The target was Toxin RelG, a bacterial protein: MVLYKILWKKSAEKDLKNIPHKLINRIIEVIDSLSKNPLPPRVRKITGSVNLYRLRIGDYRIIYEVNSNIKNVMIIYIRNRKDVYK

The starting antibody Fv, with its heavy chain (HC) and light chain (LC) each numbered sequentially, was: VH: QVQLVESGGGVVRPGRSLRLSCAASGFTLSDYAMNWVRQAPGKGLEWVAYISAYPDVTYYRDSVKGRFTISRDDSKNTLYLQMNSLRTEDTAVYYCARQDSGFNPSGQYLKILGVWGLGTTVTVSS VL: DIVMTQSPLSLSVTPGEPASISCRSSQSLLYILGLNYLDWYLQKPGHSPQLLIYLVSKRASGVPDRFSGSGSGTEYTLKISRVEAEDVGVYYCMQTLVVLLTFGQGTKLEIK

Every structure and outcome here reflects a computed view of the interface, not a laboratory measurement.

The first step, LC Y31N in CDR-L1, ranked lower than the starting design. The tyrosine had rested against target Ile6 and Trp8 and hydrogen-bonded to Trp8 and Asp32. The variant could not be placed reliably, but asparagine probably lacked the reach and ring surface to do the same job.

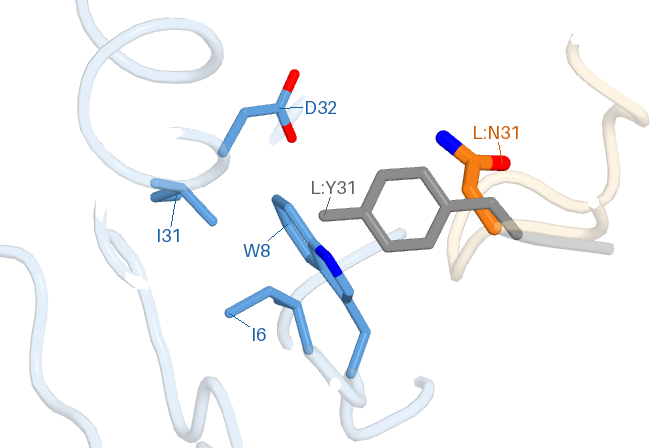
LC Y31N is overlaid on the earlier pose near target Ile6, Trp8 and Asp32, with the old side chain gray, the new one orange and target residues blue. Only one of the repeated predictions is pictured each time, with dashes for its possible hydrogen bonds; the text follows the consensus of the predictions, so the two can differ.

Combining HC S52K and A53R in CDR-H2 with LC L100K in CDR-L3 gave a predicted loss. HC Ser52 and the backbone of Ala53 had met target Glu29, while LC Leu100 had lain against target Leu3 and Lys36. The new pose was uncertain. Long, positively charged side chains may have crowded these sites, though none could be blamed individually.

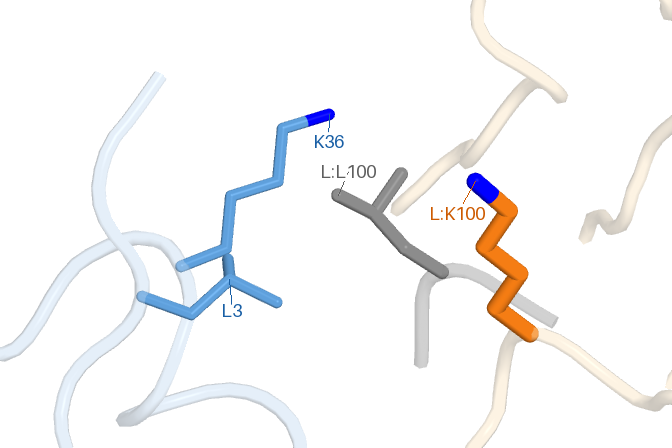
LC L100K is shown with target Leu3 and Lys36.

LC I32L, in CDR-L1, scored about level with the start, which remained the current lead. Leucine kept the contact with target Trp8 and reached Leu16, while LC Val98 lost target Leu3. Either hydrophobic isomer seemed to suit this patch.

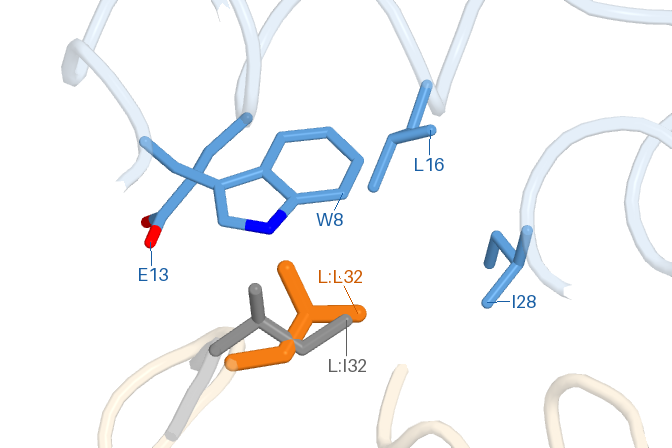
LC I32L appears among target Trp8, Glu13, Leu16 and Ile28.

HC S52A, in CDR-H2, came out ahead in the prediction and became the current lead. Like serine, alanine only grazed target Glu29, but nearby HC Tyr54 gained hydrogen bonds with target Arg26 and Glu29 and contact with Val30. Meanwhile, HC Tyr59 stopped packing against target Ser33, and LC Tyr31 lost its contacts with target Ile6 and Asp32. Removing the hydroxyl may have let the loop settle differently.

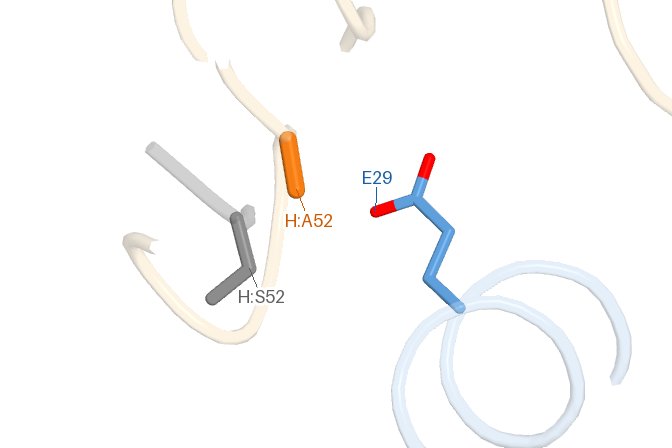
HC S52A is drawn beside target Glu29.

In CDR-H3, HC F103Q scored far below this new lead. Phenylalanine had leaned on target Ile24, whereas glutamine merely brushed target His21. The drop suggested that nonpolar packing at Ile24 was an anchor that a polar amide could not replace.

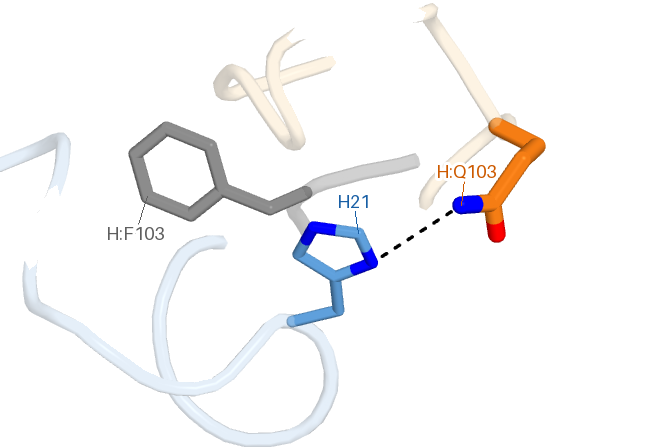
HC F103Q is shown near target His21, with the old binder overlaid on the new pose.

The next step joined HC Y109L in CDR-H3, LC L33K in CDR-L1 and LC L100Y, for a large predicted loss. HC Tyr109 had hydrogen-bonded to target Asn25 and covered Ile28, while LC Leu33 and Leu100 had engaged target Glu13 and Leu3, respectively. Shape or charge thus changed across the interface, and no dependable pose emerged. The individual effects could not be separated.

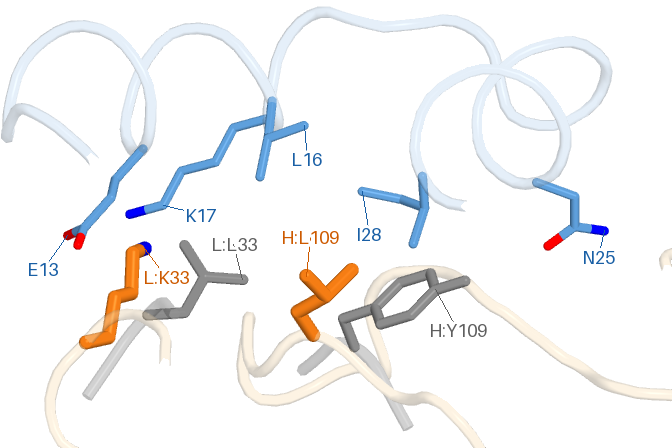
LC L33K and HC Y109L appear with target Glu13, Leu16, Lys17, Asn25 and Ile28.

HC P55V, in CDR-H2, ranked far higher and joined S52A in the current lead. Proline had contacted target Val30 and Ser33. Valine kept Val30 and engaged target Glu29 through both packing and a backbone hydrogen bond. Proline has no backbone NH, so supplying one beside an acidic residue plausibly helped. HC Tyr54 also traded its Arg26 hydrogen bond and Val30 contact for packing against target Asn25 and Glu29, and HC Tyr109 reached target Ile24.

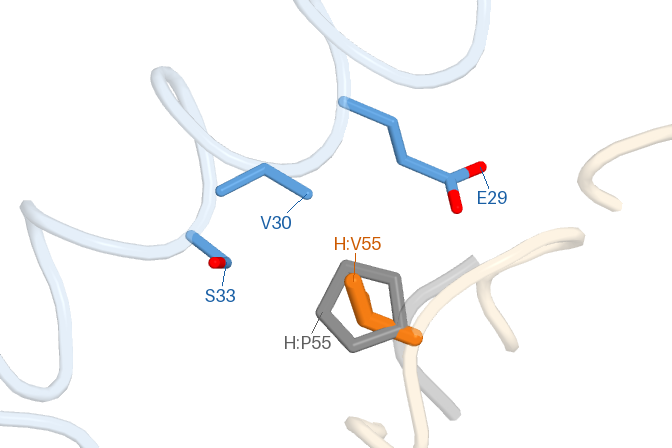
HC P55V is drawn with target Glu29, Val30 and Ser33.

Further along CDR-H2, HC Y59T came out behind. Tyrosine had hydrogen-bonded to target Ser35 and lain along Lys36, while threonine only skimmed target Met1 and Lys36. Elsewhere, HC Tyr109 lost its packing against target Ile24, as did LC Leu33 against target Glu13. The short side chain probably offered too little surface to the lysine's hydrocarbon stem.

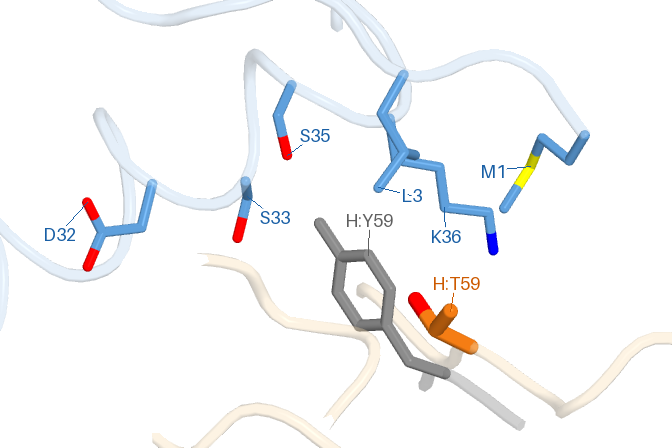
HC Y59T is shown with target residues including Met1, Ser35 and Lys36.

LC V99P, in CDR-L3, left the ranking essentially unchanged, and the current lead stood. Valine had only just reached target Asp32, and proline made no persistent contact. HC Tyr59 lost its hydrogen bond to target Ser35, which suggested that this bond contributed little.

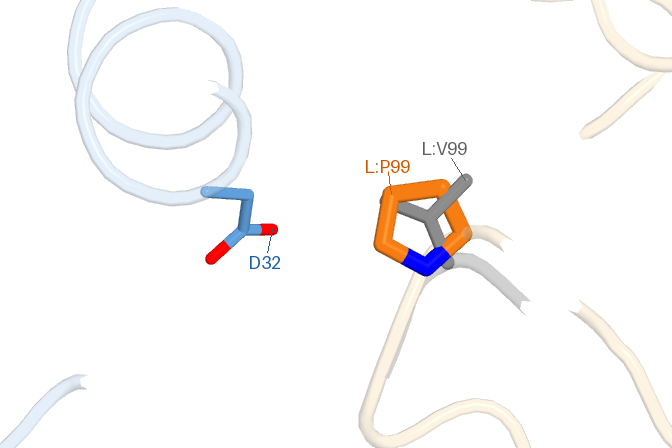
LC V99P appears beside target Asp32.

HC G102Q, in CDR-H3, was inferior by the score. Both residues made only glancing contact with target Asn25, so the local contacts did not explain the result. LC Ile32 gained target Glu13, but HC Tyr109 lost target Ile24. Glycine's flexibility may have helped position the loop's aromatic residues.

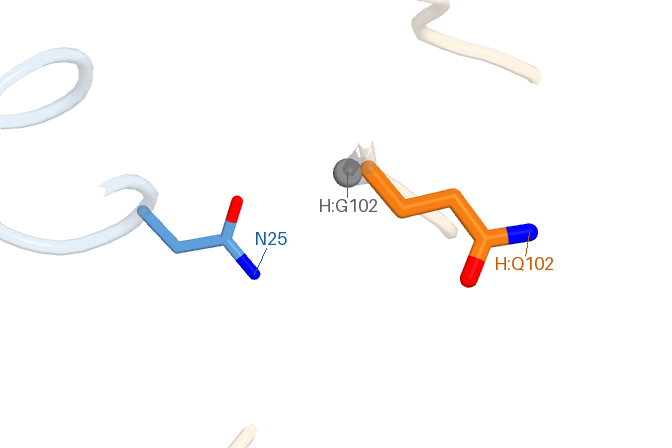
HC G102Q is drawn next to target Asn25.

With LC G34T in CDR-L1, the prediction held roughly steady, and the substitution was not kept. Glycine had brushed target Glu13, and threonine brushed Lys10 as well. LC Ile32 picked up target Leu16, while HC Val55 stopped packing against target Glu29. This peripheral position apparently had room for a small side chain.

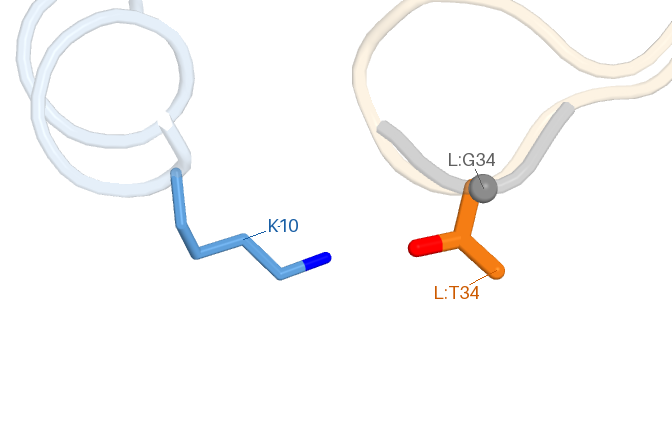
LC G34T is shown near target Lys10.

Together, HC A52K, HC V55N and LC L33N ranked far lower than the current lead. HC Ala52 and Val55 had fitted against target Glu29, with Val55 also on Val30, and LC Leu33 had covered target Glu13 and Leu16. The variant had no trustworthy pose. Replacing nonpolar side chains with charged or polar ones may have disrupted that packing. Neither combination containing HC Lys52 had been favored, despite the neighboring glutamate.

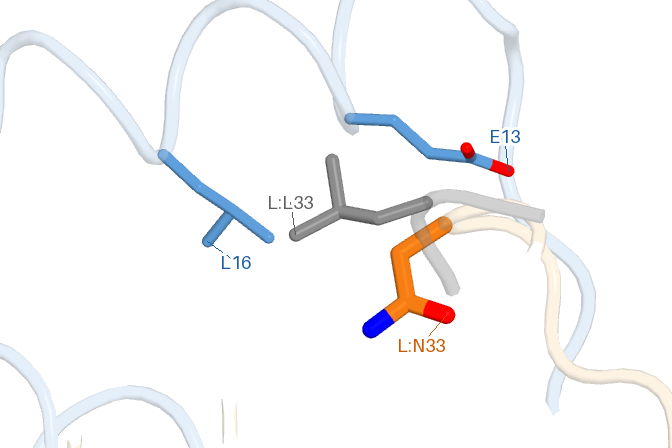
LC L33N is overlaid on the earlier pose beside target Glu13 and Leu16.

A step combining HC Y59N, HC G102H and LC L100M fell far behind in the prediction. HC Asn59 hydrogen-bonded to target Lys36 in place of tyrosine's packing, HC His102 scarcely met target Asn25, and LC Met100 gave up leucine's hold on target Leu3. HC Tyr109 again lost target Ile24. A new polar contact apparently could not offset the lost packing, although no single cause was isolated.

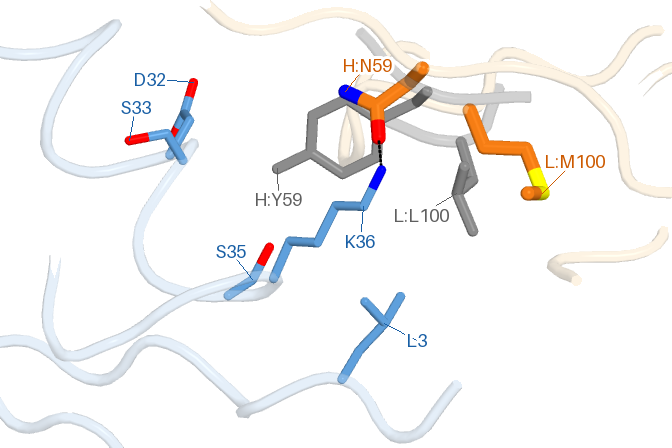
HC Y59N and LC L100M appear with target residues including Leu3, Ser35 and Lys36.

HC Y59Q with LC Y31F and I32V scored far below the current lead. HC Gln59 still touched target Lys36 but made no bond to Ser35. In the lead, LC Tyr31 had its original contacts back; phenylalanine, lacking the hydroxyl, kept only the packing against target Trp8. LC Val32 met target Trp8 and Glu13, and LC Leu100 lost target Leu3. The missing hydrogen bonds at LC position 31 were one plausible contributor.

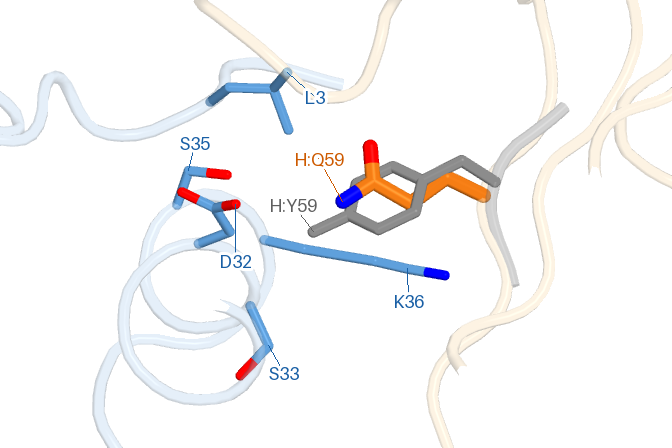
HC Y59Q is drawn with target residues including Ser35 and Lys36.

LC K58N in CDR-L2, with LC V98T and V99P in CDR-L3, brought a predicted gain, and all were carried forward. LC position 58 had no stable target contact before or after, LC Thr98 lightly touched target Leu3, and LC Pro99 gave up valine's faint contact with target Asp32. HC Tyr59 again lost its bond to target Ser35. These contacts did not account for the gain. Since V99P alone had been neutral, the other substitutions or the combination presumably mattered.

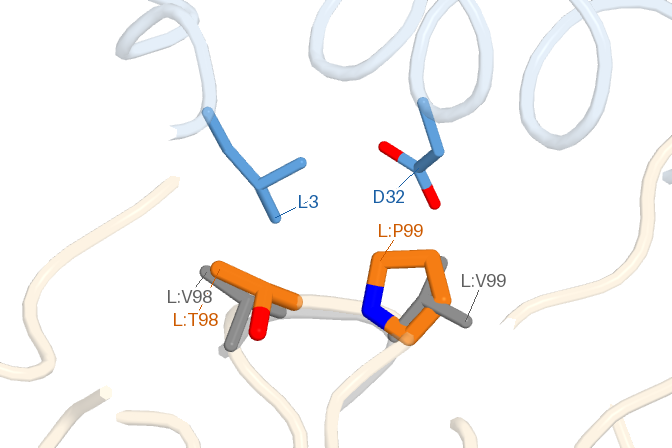
LC V99P and V98T are shown with target Leu3 and Asp32.

HC Y54F, in CDR-H2, roughly tied with the current lead and was not adopted. Phenylalanine preserved the packing against target Asn25, Arg26 and Glu29, along with the backbone hydrogen bond to Glu29. Here the hydroxyl appeared dispensable.

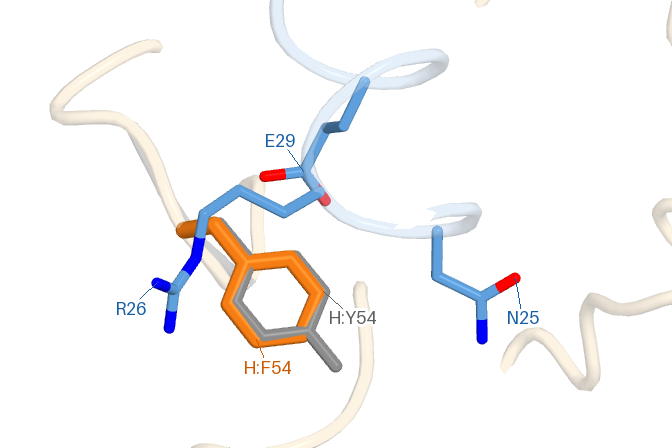
HC Y54F appears with target Asn25, Arg26 and Glu29.

The best design overall carried HC S52A and P55V with LC K58N, V98T and V99P. It ranked far higher than the start and had a confidently predicted interface.

Its sequence was: VH: QVQLVESGGGVVRPGRSLRLSCAASGFTLSDYAMNWVRQAPGKGLEWVAYIAAYVDVTYYRDSVKGRFTISRDDSKNTLYLQMNSLRTEDTAVYYCARQDSGFNPSGQYLKILGVWGLGTTVTVSS VL: DIVMTQSPLSLSVTPGEPASISCRSSQSLLYILGLNYLDWYLQKPGHSPQLLIYLVSNRASGVPDRFSGSGSGTEYTLKISRVEAEDVGVYYCMQTLTPLLTFGQGTKLEIK

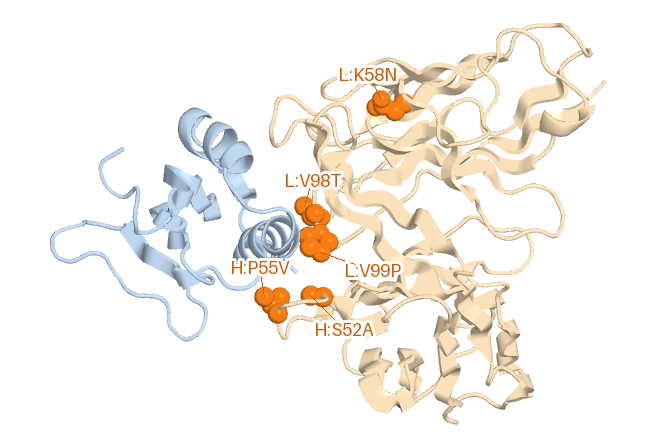
The whole final complex shows the target in pale blue and the binder in pale orange, with side chains that differ from the start as orange spheres.

Against RelG, the predictions favored a CDR-H2 that presented its backbone to target Glu29, with a small alanine at HC 52, either tyrosine or phenylalanine at HC 54, and valine rather than proline at HC 55. They also favored aromatic residues on nonpolar surfaces: HC Phe103 and Tyr109 over the target's Ile24 and Ile28 patch, HC Tyr59 along target Lys36, and LC Tyr31 at target Ile6 and Trp8. Aliphatic side chains at LC 32, 33 and 100 covered target Trp8, Leu16 and Leu3, while target Asp32 took a hydrogen bond from LC Tyr31 and a salt bridge from HC Lys111, a position never varied.

The predictions argued against replacing the rings at HC 59, HC 103 or LC 31 with smaller polar groups, and against enlarging HC Gly102. Less certainly, because those substitutions came in groups, they also disfavored putting long, positively charged side chains at the snug HC 52 and 53 positions, or charged or polar residues in place of LC Leu33 and Leu100.